# Redesigning a nanobody against EPS8L2

The target is human EPS8L2 (epidermal growth factor receptor kinase substrate 8-like protein 2), represented here by a portion of the protein. The nanobody's site combines beta strands, a tryptophan-bearing loop and an acidic loop.

Target sequence: MHETSQYHVQHLATFIMDKSEAITSVDDAIRKLVQLSSKEKIWTQEMLLQVNDQSLRLLDIESQEELEDFPLPTVQRSQTVLNQLRYPSVLLLVCQDSEQSKPDVHFFHCDEVEAELVHEDIESALADCRLGKKMRPQTLKGHQEKIRQRQSILPPP

Starting nanobody: EVQLVESGGGLVQPGGSLRLSCAASGFTFSRYAMSWVRQAPGKGLEWVATISGSGGSTDYVDSVKGRFTISRDNAKKSLYLQMNSLRAEDTAVYYCAREPFRYYGSGKYFDPRGQGTLVTVSS

Computed backbone of the complex, before any changes:
């Protein structure tokens, strides 16, 4: 069992990787974030990032209510972004479940523990997951239905 | 647990005004951006407006710009929507929603938790 860890982070942005937005790669998403940062248009949100043996969870700082859940099988990529932003320690996550036609790229500023250490913890959890610690199908289905609600009910203006 | 309770809806003639309220509990209200979304009869949810946690930044769907004003009172844990110059197409159930994080470029996700408040604009 992977030990549960929690990190204080600031969510910076989430981008859907969409050709119509000119975001077809992680590098495209990084460039978009740099543009927003240079114009001081980033709305940051403090939260906890929890790494456990089933998922990466985003939690409210005070109540620890779950704000979002990324089952480990849906995490395609974890990566650090250094020295390209006014935020020196940035973690990105690429997530896509089987019901999403396009991945999401999520960016976090790691303000207490450096993004490299958070990334290494996430990579350890992903490695343990690949060795046969599988999520139960019900948990994955719940996440997939949440994603459909977000994308199909309220299209962008 | 997060609770959001909407109020202030009603029947109003075109050109009229209403002020909607949303009482929040179960989370640190001032730390989260908040949104109004609406659902017209037989249609899906539509984003209306968003305000930052501090109240310093706002954004609106084009169809309501200049007519609607989103605001908040962090001391009272309350969110508001002042709706002026109402039109028949504004008829909907209005919900408030907490935005746990920002989506850019493709759209916004919303998870309304309350029963909503009905606004009917009828001539």
């Amino acid at each position: 069992m992977h030990e549960t860890s929690q990190y204080h982070v600031q969510h910076l942005a989430t981008f859907i990787m969409d050709k119509s937005e000119a975001i077809t790669s992680v590098d495209d998403a990084i460039r978009k974030l740099v543009q927003l940062s240079s114009k001081e248009k980033i709305w940051t949100q403090e939260m906890l990032l929890q790494v456990n043996d089933q998922s990466l969870r985003l939690l409210d700082i005070e109540s620890q209510e779950e704000l979002e859940d990324f089952p480990l099988p849906t995490v395609q990529r974890s990566q650090t972004v250094l020295n390209q932003l006014r935020y020196p320690s940035v973690l990105l996550l690429v997530c896509q479940d089987s019901e999403q036609s396009k991945p999401d790229v999520h960016f976090f500023h790691c303000d207490e523990v450096e993004a490299e250490l958070v990334h290494e913890d996430i990579e350890s959890a992903l490695a343990d997951c690949r060795l046969g610690k599988k999520m139960r199908p019900q948990t994955l289905k719940g996440h997939q239905e949440k994603i459909r609600q977000r994308q199909s009910i309220l299209p962008p203006p | 647990e997060v609770q959001l309770v909407e109020s202030g809806g009603g029947l109003v003639q075109p050109g009229g005004s209403l002020r909607l309220s949303c009482a929040a509990s179960g989370f640190t209200f001032s730390r989260y951006a908040m949104s109004w979304v609406r659902q017209a009869p037989g249609k899906g949810l539509e984003w209306v407006a968003t305000i930052s946690g501090s109240g310093g930044s706002t954004d609106y769907v084009d169809s309501v710009k200049g007519r609607f004003t989103i605001s908040r009172d962090n001391a009272k844990k309350s969110l508001y929507l002042q709706m002026n110059s109402l039109r028949a197409e504004d008829t909907a159930v209005y919900y408030c929603a907490r935005e746990p994080f920002r989506y850019y470029g493709s759209g916004k996700y919303f998870d309304p938790r309350g029963q909503g408040t009905l606004v009917t604009v009828s001539s």

All structures and outcomes here come from computational prediction, not from laboratory measurement. Numbering runs sequentially along each chain rather than following an antibody scheme.

Initially, the binder's CDR1 loop meets target Asp60 and Glu62, CDR2 rests against target Trp43, and CDR3 pairs its backbone with target Thr14. Each design makes replacements in the parent, the best nanobody so far.

## Arg102 to Gln, Pro112 to Tyr

In CDR3, Arg102 shares a backbone hydrogen bond with target Thr14 and leans on target Trp43, while Pro112 has no consistent partner. The design ranks higher and becomes the parent.

Gln102 keeps the backbone bond, Tyr112 meets target Gln144, and a shifted pose brings binder Tyr103 against target Asp104. The added contacts may explain the gain, though neither replacement is tested alone.

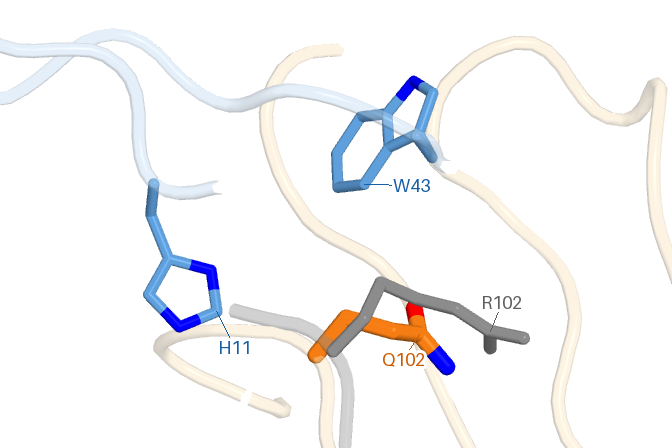
Arg102 to Gln, with the old side chain gray, the new one orange, and target His11 and Trp43 blue. Here and below, any dashes link polar atoms that lie close in one sampled model; a bond that most other predictions lack is treated as absent in the text.

## Pro100 to Phe, Phe110 to Ile, Asp111 to Gln, Tyr112 to Asn

These CDR3 residues touch target Leu67, Ile147, Lys146 and Gln144, respectively, and Pro100's backbone also bonds to target Gln45. Predicted affinity decreases sharply, so the parent stays.

No reliable pose emerges. Losing proline's rigidity could unsettle the loop, but any of the replacements might be responsible.

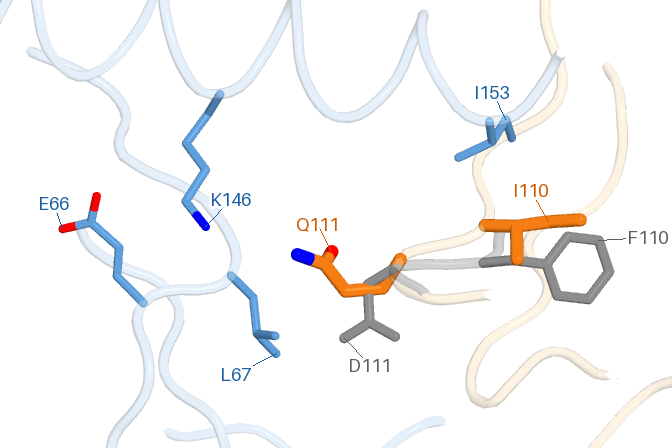
Asp111 to Gln and Phe110 to Ile, parent overlaid on the new pose, with target Glu66, Leu67, Lys146 and Ile153.

## Ser30 to Trp, Arg98 to Asn, Ser106 to Lys

Ser30 in CDR1 has no regular contact. In CDR3, Arg98 forms a salt bridge with target Glu65, and Ser106 hydrogen-bonds to target Glu21. This is a far poorer predicted binder and is dropped.

Its placement is uncertain, though disrupting both links to glutamates is a plausible cause.

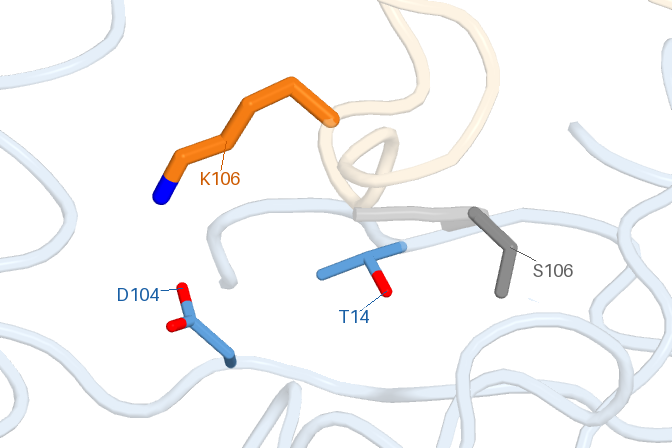
Ser106 to Lys, parent overlaid on the new pose, with target Thr14 and Asp104.

## Gln102 to Arg, Lys108 to Thr, Tyr112 to Lys

Within CDR3, Gln102 pairs with target Thr14, Lys108 grazes target Gln149, and Tyr112 rests on target Gln144. The design comes out far behind in the prediction, leaving the parent in place.

Without a trustworthy pose, contacts cannot explain the loss.

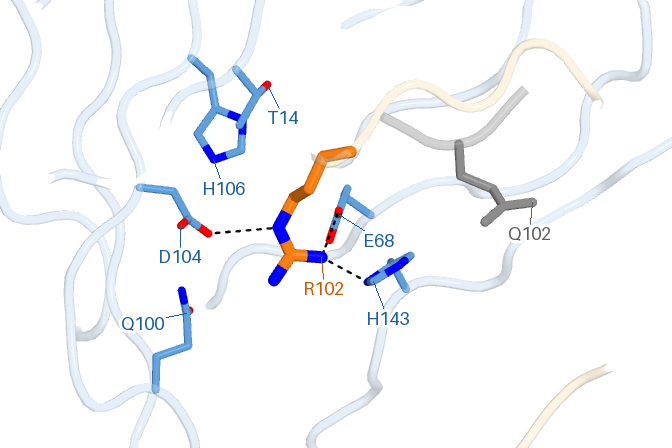
Gln102 to Arg, parent overlaid on the new pose, with target residues including Thr14, Glu68 and Asp104.

## Ala33 to Tyr, Lys65 to Gln, Gln102 to Arg, Tyr112 to Lys

Ala33 in CDR1 touches target Trp43, and framework Lys65 has no lasting contact. Gln102 and Tyr112 still meet target Thr14 and Gln144. The combination is predicted to improve binding and is carried forward.

Tyr33 lies against target Trp43, Arg102 retains the backbone bond, and Gln65 remains unengaged. Lys112 gains a salt bridge with target Glu65. Aromatic packing and charge pairing may both help, although the same CDR3 replacements were not enough in the previous design.

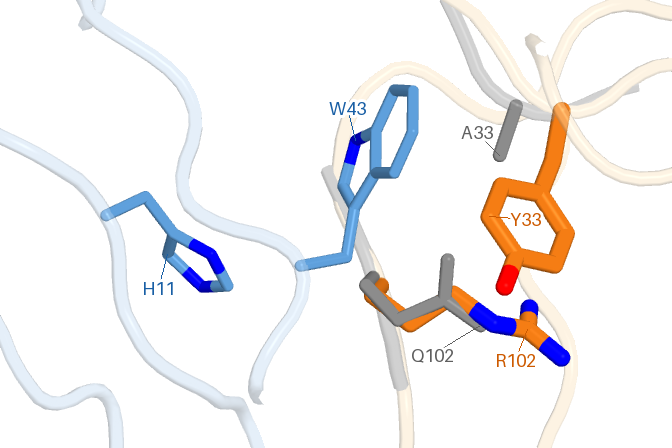
Gln102 to Arg and Ala33 to Tyr, with target His11 and Trp43.

## Pro100 to Tyr, Gly105 to His, Lys112 to Asn

Along CDR3, Pro100 contacts target Gln45 and Leu67, Gly105 brushes target Glu21, and Lys112 pairs with target Glu65. The design ranks much lower and is set aside.

The model cannot place it reliably. Both designs with an aromatic residue at binder position 100 fare badly, suggesting a need for compact proline, but both also put asparagine at 112.

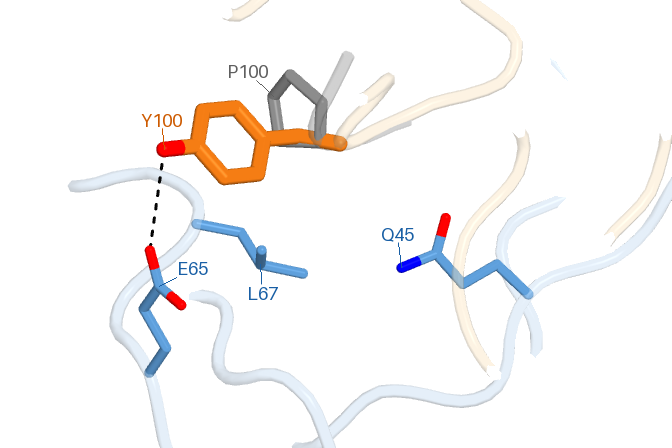
Pro100 to Tyr, with target Gln45, Glu65 and Leu67.

## Gly26 to Ser, Ser106 to Lys, Tyr109 to Asp, Lys112 to Asn

Gly26 in CDR1 lacks a stable partner. Ser106 and Tyr109 hydrogen-bond to target Glu21 and Glu68, and Lys112 bridges to target Glu65. Predicted affinity decreases, and the parent is kept.

In a shifted pose, Lys106 finds target Asp18, but Ser26 and Asp109 hold nothing and Asn112 only skims target Glu99. The new salt bridge probably cannot repay the lost bonds and aromatic packing.

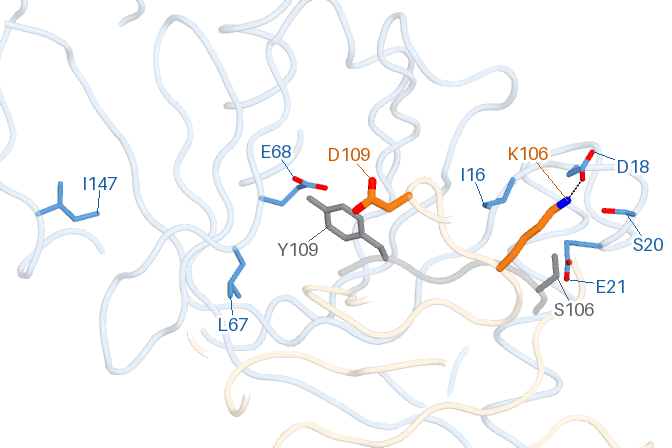
Ser106 to Lys and Tyr109 to Asp, with target residues including Asp18, Glu21 and Glu68.

## Gln65 to Lys, Lys108 to Thr

Neither framework Gln65 nor CDR3 Lys108 consistently touches the target in this parent. Predicted binding is essentially unchanged, so the parent remains.

The pose moves and Thr108 settles against target Ile153, without net benefit. Only Tyr33 separates this design from the much poorer Thr108 design above, suggesting that tyrosine helps in that background.

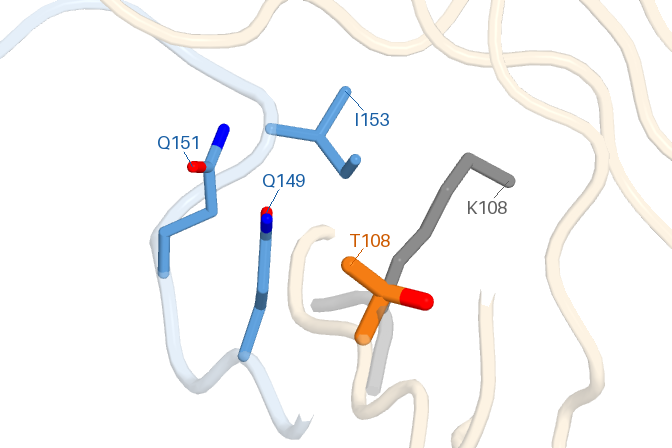
Lys108 to Thr, with target Gln149, Gln151 and Ile153.

## Ser30 to Lys, Arg31 to Ser, Tyr33 to Ala, Thr50 to Val

Ser30 and CDR2's Thr50 have no persistent contacts. Arg31 bonds to the backbone of target Glu46, and Tyr33 lies on target Trp43. This design comes out ahead in the prediction and becomes the parent.

As the pose shifts, Lys30 forms a salt bridge with target Glu62, and Ser31 hydrogen-bonds to target Asp60 and Ser63. Val50 meets target Trp43, which Ala33 no longer holds. A closer match to the acidic loop may outweigh the loss of binder Arg98's salt bridge, but no replacement earns sole credit.

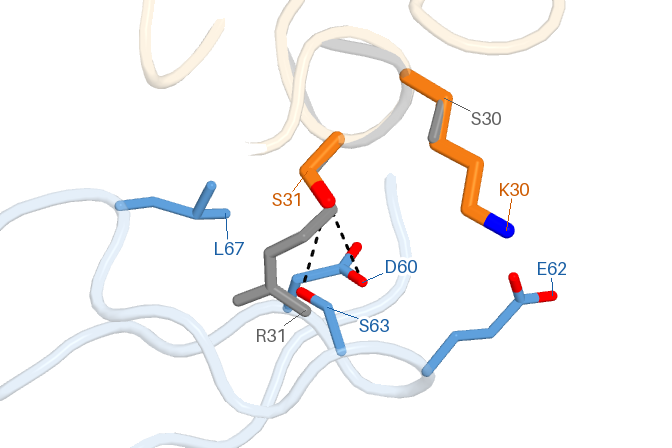
Arg31 to Ser and Ser30 to Lys, parent overlaid on the new pose, with target Asp60, Glu62, Ser63 and Leu67.

## Ser31 to Asn, Gly107 to Asn

Ser31 bonds to target Asp60 and Ser63, and CDR3's Gly107 bonds through its backbone to target Glu21. The design ranks about level and is not adopted.

Asn31 reaches the backbone of target Glu46, while Asn107 makes only glancing contacts. Binder Lys30 loses target Glu62, but binder Thr28 picks it up, perhaps compensating.

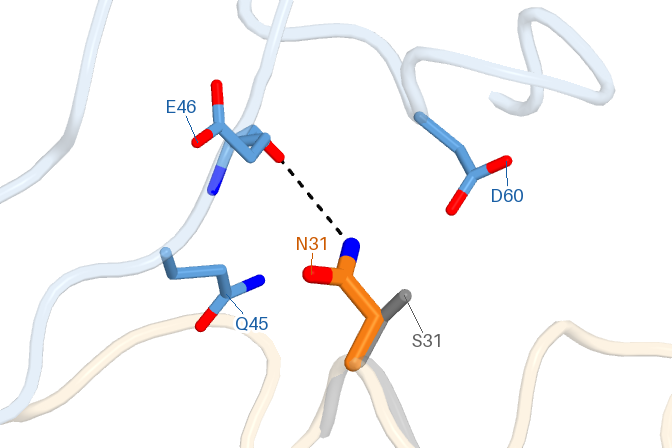
Ser31 to Asn, parent overlaid on the new pose, with target Gln45, Glu46 and Asp60.

## Val50 to Thr, Lys108 to Tyr

Val50 sits against target Trp43, and Lys108 pairs backbones with target Ile153. The replacements are predicted to impair binding severely and are discarded.

Thr50 keeps the tryptophan contact. Tyr108 lies across target Ile153 to Pro155, its backbone now bonded to target Arg150. Accommodating the ring may drive the accompanying pose shift, which breaks binder Lys30's salt bridge and Thr28's bonds to target Glu65.

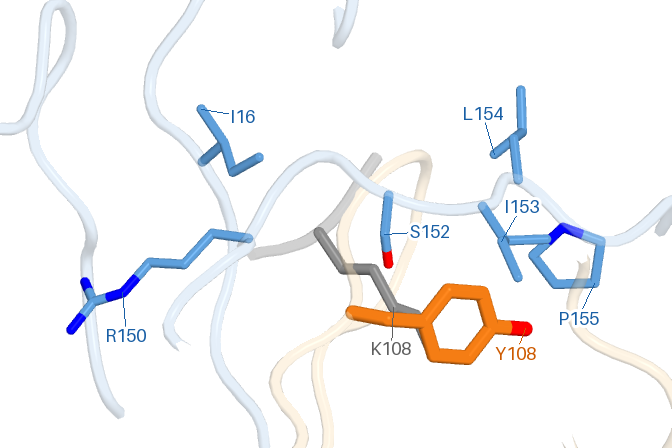
Lys108 to Tyr, with target residues including Arg150, Ile153, Leu154 and Pro155.

## Ser31 to Asn, Val50 to Thr, Gly107 to His

Ser31 engages target Asp60 and Ser63, Val50 target Trp43, and Gly107 target Glu21. Predicted affinity holds roughly steady, and the parent stays.

Asn31 bonds to target Glu46's backbone, Thr50 stays on target Trp43, and His107 meets target Ile16. The same CDR1 bonds break as in the previous design, so their loss alone seems insufficient to explain that large drop.

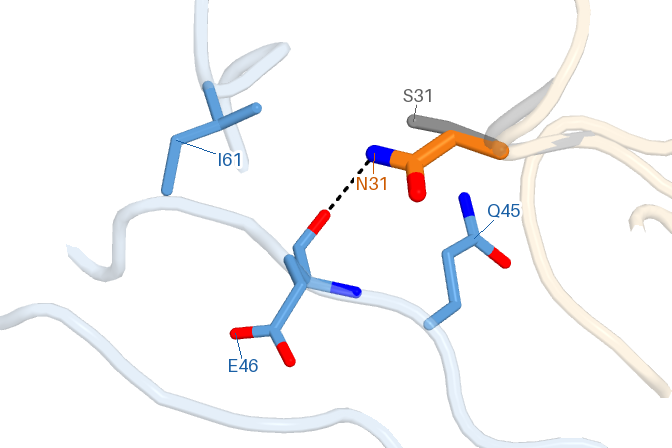
Ser31 to Asn, parent overlaid on the new pose, with target Gln45, Glu46 and Ile61.

## Ser31 to Asn, Val50 to Thr, Gly107 to Asn

Again the replaced residues contact the target's acidic loop, Trp43 and Glu21. The prediction is a near tie, and nothing carries forward.

Both asparagines touch only lightly, but binder Arg98 regains target Glu65, possibly offsetting the losses. The asparagine pair ranks similarly with Val50, so threonine appears to serve about as well against target Trp43.

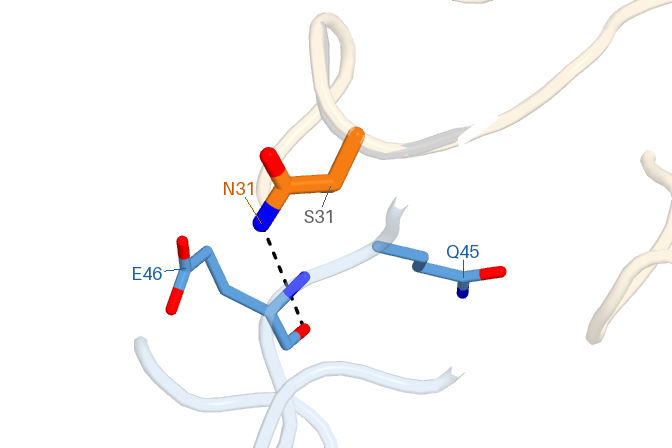
Ser31 to Asn, with target Gln45 and Glu46.

## Lys30 to Arg, Val50 to Thr

Lys30 pairs with target Glu62, and Val50 contacts target Trp43. The result is a poorer predicted binder, so the parent stands.

Both contacts survive, but binder Ser31 and Pro100 lose hydrogen bonds to target Ser63 and Gln45. Since Thr50 is tolerated elsewhere, the bulkier arginine is the likelier cause.

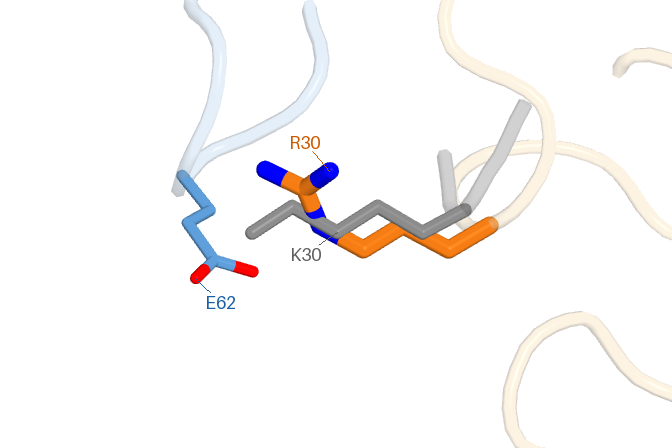
Lys30 to Arg, with target Glu62.

## The resulting nanobody

The best design comes from the Lys30, Ser31, Ala33 and Val50 combination and ranks far higher than the start. Its net replacements are Ser30 to Lys, Arg31 to Ser, Thr50 to Val, Lys65 to Gln and Pro112 to Lys, and its interface is confidently predicted.

Final sequence: EVQLVESGGGLVQPGGSLRLSCAASGFTFKSYAMSWVRQAPGKGLEWVAVISGSGGSTDYVDSVQGRFTISRDNAKKSLYLQMNSLRAEDTAVYYCAREPFRYYGSGKYFDKRGQGTLVTVSS

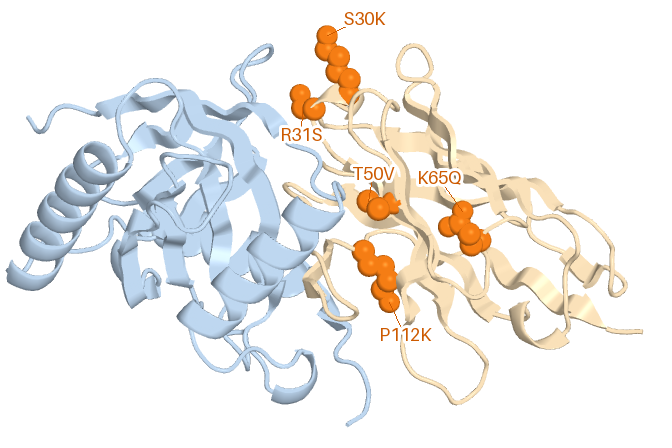
The whole complex, with the target pale blue, the binder pale orange and side chains that differ from the start as orange spheres.

## What this target wants

The predictions favor a CDR3 that pairs backbones with the target: binder positions 102 and 104 with target Thr14, and 108 and 110 with target Ile153 and Gln151. Aromatic side chains at binder positions 101, 103, 104, 109 and 110 supply the packing, while Pro100 fits against target Leu67 and Ser106 bonds to target Glu21.

Facing the acidic loop, they favor binder Lys30 flanked by the small hydroxyl residues Thr28 and Ser31. Against target Trp43, valine suits binder position 50, with threonine sometimes tolerated. Asparagine at binder 31, together with asparagine or histidine at 107, changes little.

The predictions disfavor designs with aromatics at binder 100 or 108, lysine at 106, aspartate at 109, asparagine at 112, or tryptophan or arginine at 30, although each was tested only alongside other replacements.